User: An arginine on a helix of the target, flagellar protein FlgN from Methylobacteriaceae, pairs with glutamates from both chains of this antibody Fv. What surrounds it?

Target: MLLACIKRLEAVVEEETEALEARRAVDLDGLNRRKSQGLLELTRLTRGLDVAALDTTVAIHLARLRDKLARNQQVVALHLRALEEIDDTLAQVALAAESDGTYSARANLRS

Starting Fv: VH: QITLKESGPTLVKPTQTLTLTCTFSGFSPEYRSMLDSWIRQPPGKALEWLALILGKDLKRNNPSLKSRLTVTKDTSKNQVVLTMTNMDPVDTATYYCAREVIVTSDVYWGQGTLVTVSS VL: DIQMTQSPSSLSTSVGDRVTITCRASQGINSYLAWYQQKPGKAPKLLIYEASNLASGVASRFSGSGSGTDFTFTISSLQPEDVATYFCQQLYDNQYTFGQGTKLEIK

Reply: That is target R64, in a mostly helical site running from about L54 to R71. Numbering is sequential along each chain, not by an antibody scheme. Every structure and binding effect here is computed rather than measured.

User: What does heavy-chain V103Y do? The valine rests against target D67 and K68.

Reply: The modelled interaction gets stronger, making this mutant the current lead. Tyrosine keeps those contacts and reaches target R71, probably covering more of the helix with its ring.

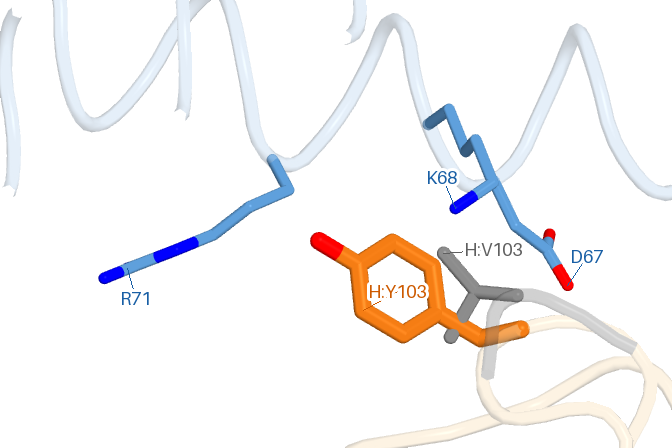
Heavy-chain V103Y near target D67, K68 and R71, with the old side chain gray, the new orange and target residues blue. These views use one predicted model apiece and draw its polar contacts as dashes; the discussion ignores those that don't recur across predictions.

User: And heavy-chain I102V, where isoleucine lies against target A63 and R64?

Reply: The prediction is about level, so the lead stays. Valine keeps those contacts and adds a backbone hydrogen bond to R64, while light-chain Y32 loses its bond to target H61, perhaps an even trade.

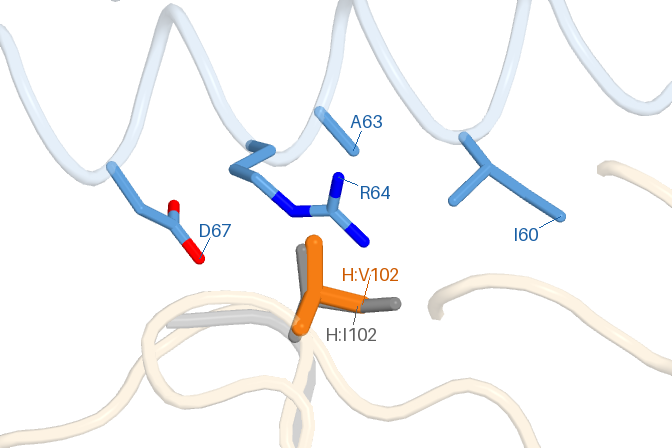
Heavy-chain I102V with target I60, A63, R64 and D67.

User: Heavy-chain R60 hydrogen-bonds to target T56 and the backbone of A52 and L54. What about R60L?

Reply: It comes out far behind in the prediction. The model finds no reliable placement, plausibly because leucine lacks arginine's reach and hydrogen-bond donors.

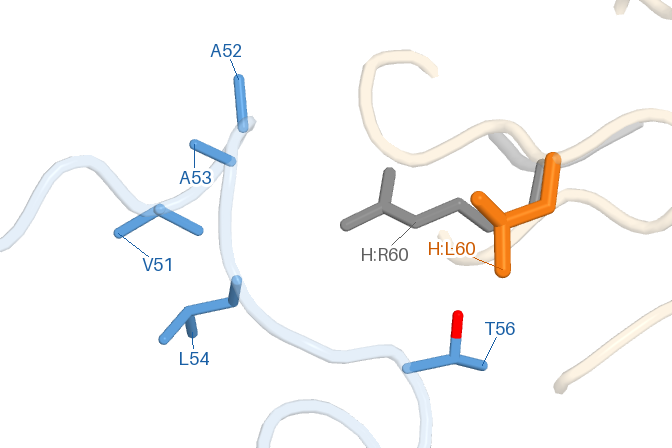
Heavy-chain R60L overlaid on the earlier pose, near target A52, L54 and T56.

User: Suppose heavy-chain R60Y and Y103V accompany light-chain Y92R, whose original tyrosine bonds through its backbone to target T57?

Reply: That mutant is far less likely to bind, by the model. Heavy-chain Y60 keeps only the hydrogen bond to target L54, and heavy-chain V103 just grazes target K68. Light-chain R92 adds a salt bridge to target D55, apparently too little compensation, although the individual effects are not separated.

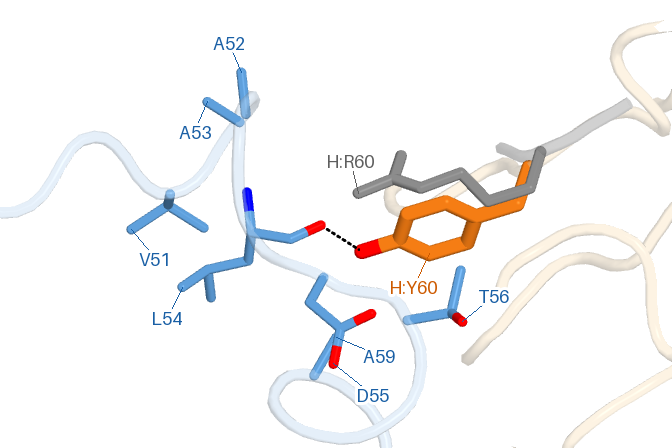
Heavy-chain R60Y with target A52, L54, D55 and T56.

User: Heavy-chain S105 only brushes target R64. How does S105W fare?

Reply: The modelled interaction gets weaker. Tryptophan lies against target H61 and R64, and the pose shifts, with light-chain E50 engaging target K7 and H61 and light-chain Y32 losing its H61 bond. The bulk may push the Fv into a poorer fit.

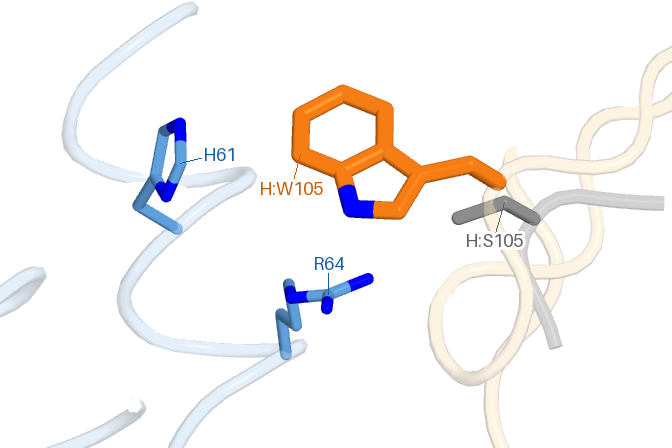
Heavy-chain S105W with target H61 and R64.

User: What about heavy-chain I102V with light-chain Y32L and Y92H? Y32 contacts target L3, K7, T57 and H61, and the others sit as before.

Reply: This combination comes out ahead in the prediction and becomes the current lead. Heavy-chain V102 still meets target A63 and R64. Light-chain L32 retains target L3 and T57, while light-chain H92 skims target D55. Light-chain E50 gains bonds to target K7 and H61, and the light-chain D93 backbone bonds to D55. Since I102V alone changes little, the light-chain substitutions probably contribute, but neither is isolated.

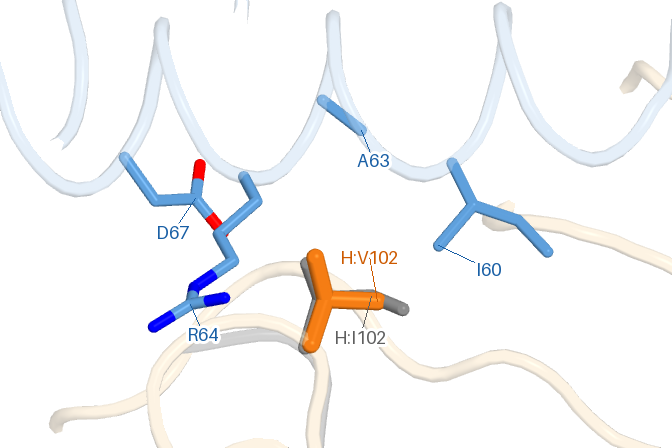
Heavy-chain I102V with target I60, A63, R64 and D67.

User: Light-chain I29 has no consistent target contact. What happens with I29E?

Reply: Binding becomes more likely, by the model, and this mutant takes over as lead. The glutamate touches target M1, and light-chain N30 settles against target L3 and T57, with a backbone bond to T57. That loop's closer fit may outweigh losses elsewhere, including the salt bridge from light-chain E50 to target K7.

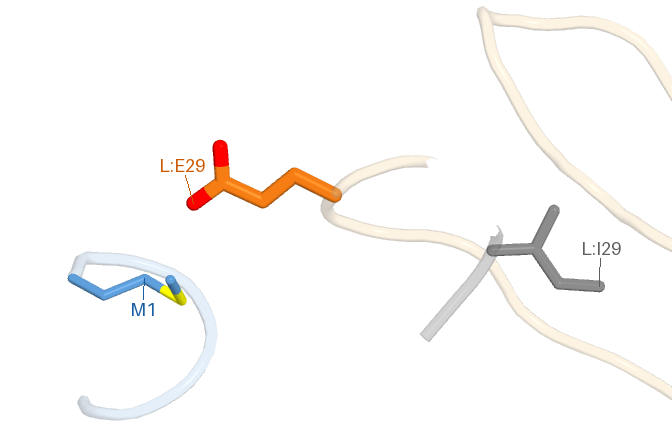
Light-chain I29E near target M1, with the old binder overlaid on the new pose.

User: How about heavy-chain R60F with light-chain L91W and N94S? R60 bonds to target L54 and T56, L91 sits against target T56 and T57, and N94 bonds to target T56.

Reply: The modelled interaction gets much weaker, and no dependable pose emerges. Phenylalanine cannot supply arginine's hydrogen bonds and tryptophan may crowd the threonines, but the blame cannot be divided.

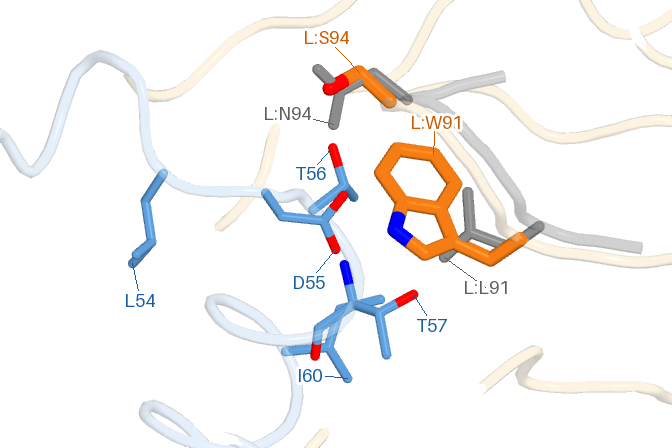
Light-chain L91W and N94S overlaid on the earlier pose, near target T56 and T57.

User: Heavy-chain V102 nestles against target A63 and R64, with a backbone bond to the latter. And V102W?

Reply: The prediction puts it far behind, without a trustworthy placement. A space that accepts valine or isoleucine is probably too tight for tryptophan.

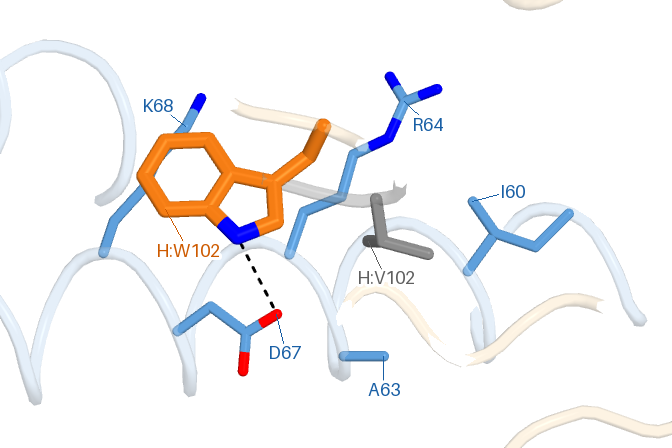
Heavy-chain V102W with target I60, A63, R64, D67 and K68.

User: What of light-chain E50Y, L91Q and N94E together? E50 forms a salt bridge with target R64, and the others contact the target's T56–T57 stretch.

Reply: By the model, this mutant is much less likely to bind. In a shifted pose, the tyrosine meets target H61, the glutamine bonds to T57, and the new glutamate scarcely reaches target L54 and T56. Losing the salt bridge and the T56 hydrogen bonds could both matter.

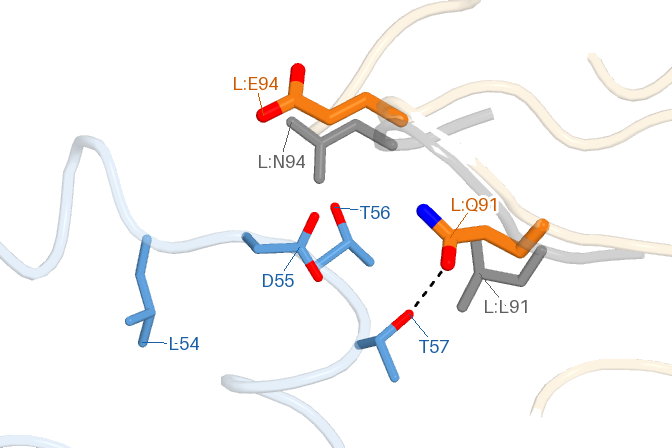
Light-chain L91Q and N94E near target T56 and T57, with the old binder overlaid on the new pose.

User: Heavy-chain L35 touches target I60. What does L35V do?

Reply: The modelled interaction is essentially unchanged, so leucine stays. Valine still reaches I60, suggesting that either hydrophobic side chain serves.

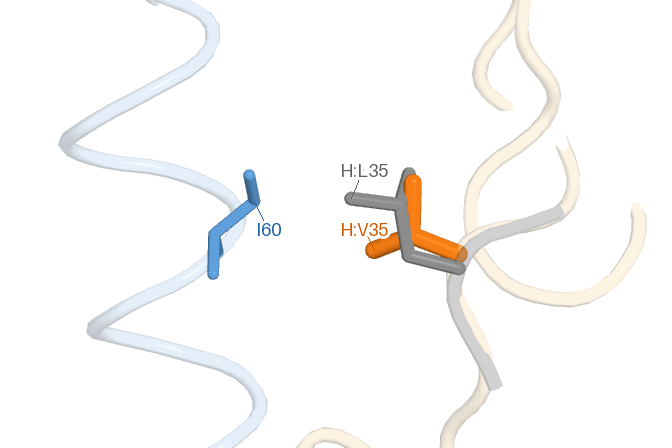
Heavy-chain L35V with target I60.

User: And heavy-chain S33M, where serine hydrogen-bonds to target R66 and D67?

Reply: It falls behind in the prediction. Methionine lies along target A63, R66 and D67 and keeps the backbone bond, but loses the side-chain hydrogen bonds. Despite gains elsewhere, this charged patch seems to prefer a small hydroxyl.

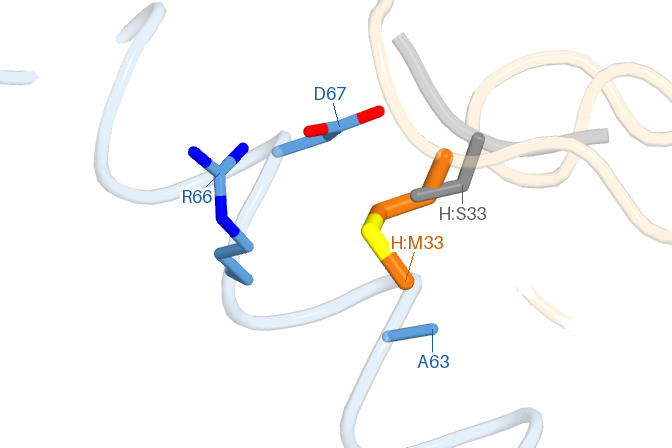
Heavy-chain S33M with target A63, R66 and D67.

User: In the current lead, heavy-chain S105 hydrogen-bonds to target R64. What about S105G?

Reply: The prediction hardly moves, and serine stays. Glycine gives up that bond, which may be dispensable because glutamates already hold R64.

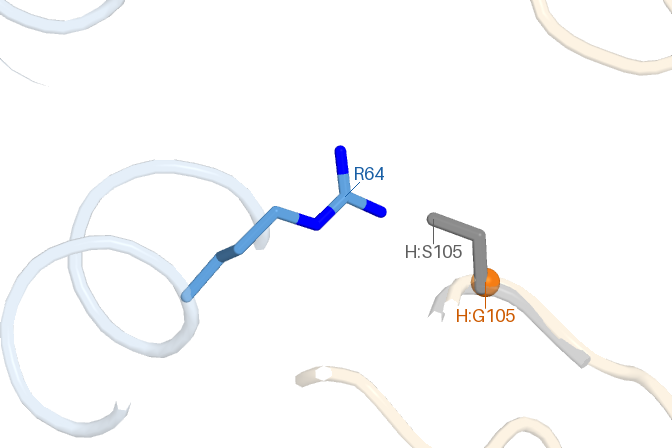
Heavy-chain S105G with target R64.

User: Light-chain L32 leans on target T57. How does L32H compare?

Reply: It is about as likely to bind, by the model, so the lead stands. Histidine adds a hydrogen bond to target H61, possibly offset by light-chain N30 losing its packing against T57.

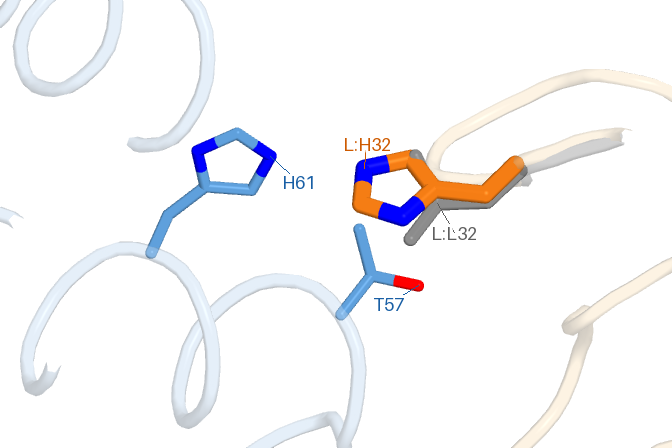
Light-chain L32H near target T57 and H61, with the old binder overlaid on the new pose.

User: What about light-chain N94S alone? The asparagine bonds to the side chain and backbone of target T56.

Reply: It comes out roughly even in the prediction and is not kept. Serine preserves those bonds, which may explain the tolerance. The pose shifts, and heavy-chain R60 trades target T56 for the A52 backbone.

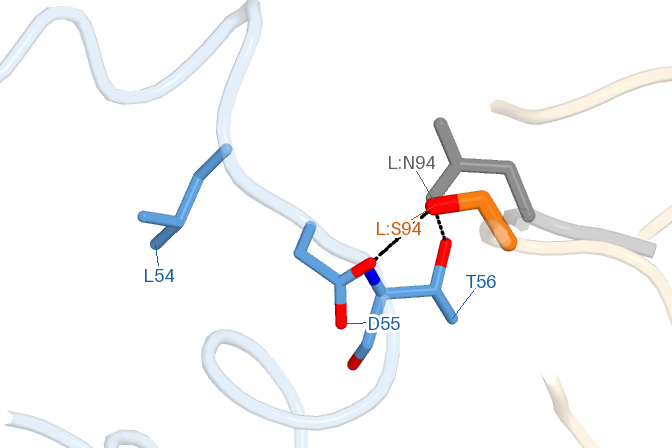
Light-chain N94S with target L54, D55 and T56.

User: Heavy-chain Y103 covers target D67, K68 and R71. What happens with Y103W?

Reply: The modelled interaction weakens. Tryptophan touches the same residues, so the contacts do not explain the difference.

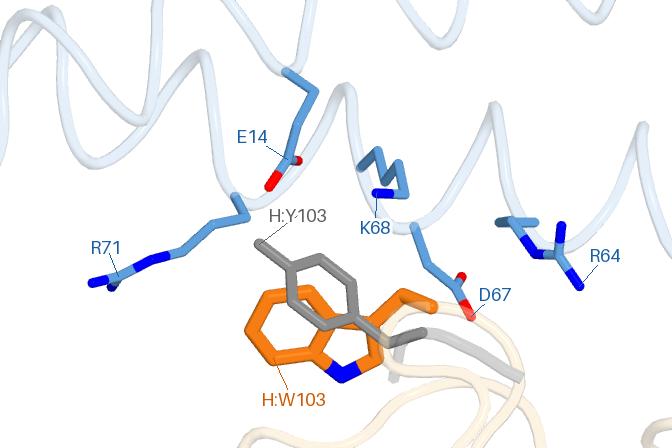
Heavy-chain Y103W with target E14, R64, D67, K68 and R71.

User: And heavy-chain L54Y? The leucine sits against target A59 and I60.

Reply: That mutant lands far behind in the prediction. Tyrosine instead contacts target A63 and bonds to R66, while heavy-chain S33 loses its backbone bond to target D67. The larger ring probably sacrifices a snug hydrophobic fit and disturbs its neighbour.

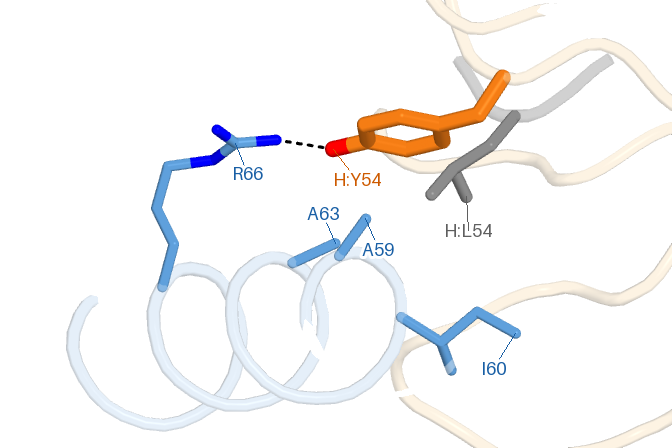
Heavy-chain L54Y with target A59, I60, A63 and R66.

User: Which design is best overall?

Reply: The current lead, which comes out far ahead of the start in the prediction, with a confidently modelled interface. It carries heavy-chain I102V and V103Y and light-chain I29E, Y32L and Y92H.

Final Fv: VH: QITLKESGPTLVKPTQTLTLTCTFSGFSPEYRSMLDSWIRQPPGKALEWLALILGKDLKRNNPSLKSRLTVTKDTSKNQVVLTMTNMDPVDTATYYCAREVVYTSDVYWGQGTLVTVSS VL: DIQMTQSPSSLSTSVGDRVTITCRASQGENSLLAWYQQKPGKAPKLLIYEASNLASGVASRFSGSGSGTDFTFTISSLQPEDVATYFCQQLHDNQYTFGQGTKLEIK

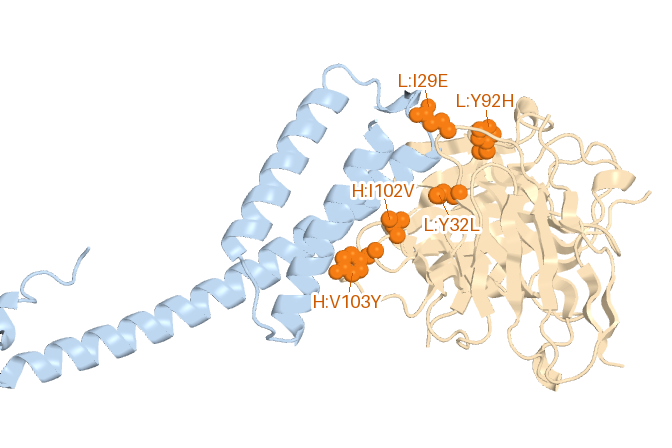
The final complex, with the target pale blue, the binder pale orange and changed side chains as orange spheres.

User: What does this target want from a binder?

Reply: The predictions favor compact hydrophobic side chains at heavy-chain 35, 54 and 102, along target A59, I60 and A63, with tyrosine at heavy-chain 103 reaching target R71. Around these they favor polar partners: heavy-chain R60 for the target's L54 backbone and T56, heavy-chain S33 for target R66 and D67, and asparagine or serine at light-chain 94 for target T56. Light-chain E29 is favored near the target's N-terminus. Heavy-chain E100 and light-chain E50 pair with target R64 in the best model, though neither is tested alone.

The predictions argue against tryptophan at heavy-chain 102, 103 or 105, tyrosine at heavy-chain 54, and hydrophobic replacements for heavy-chain S33 or R60.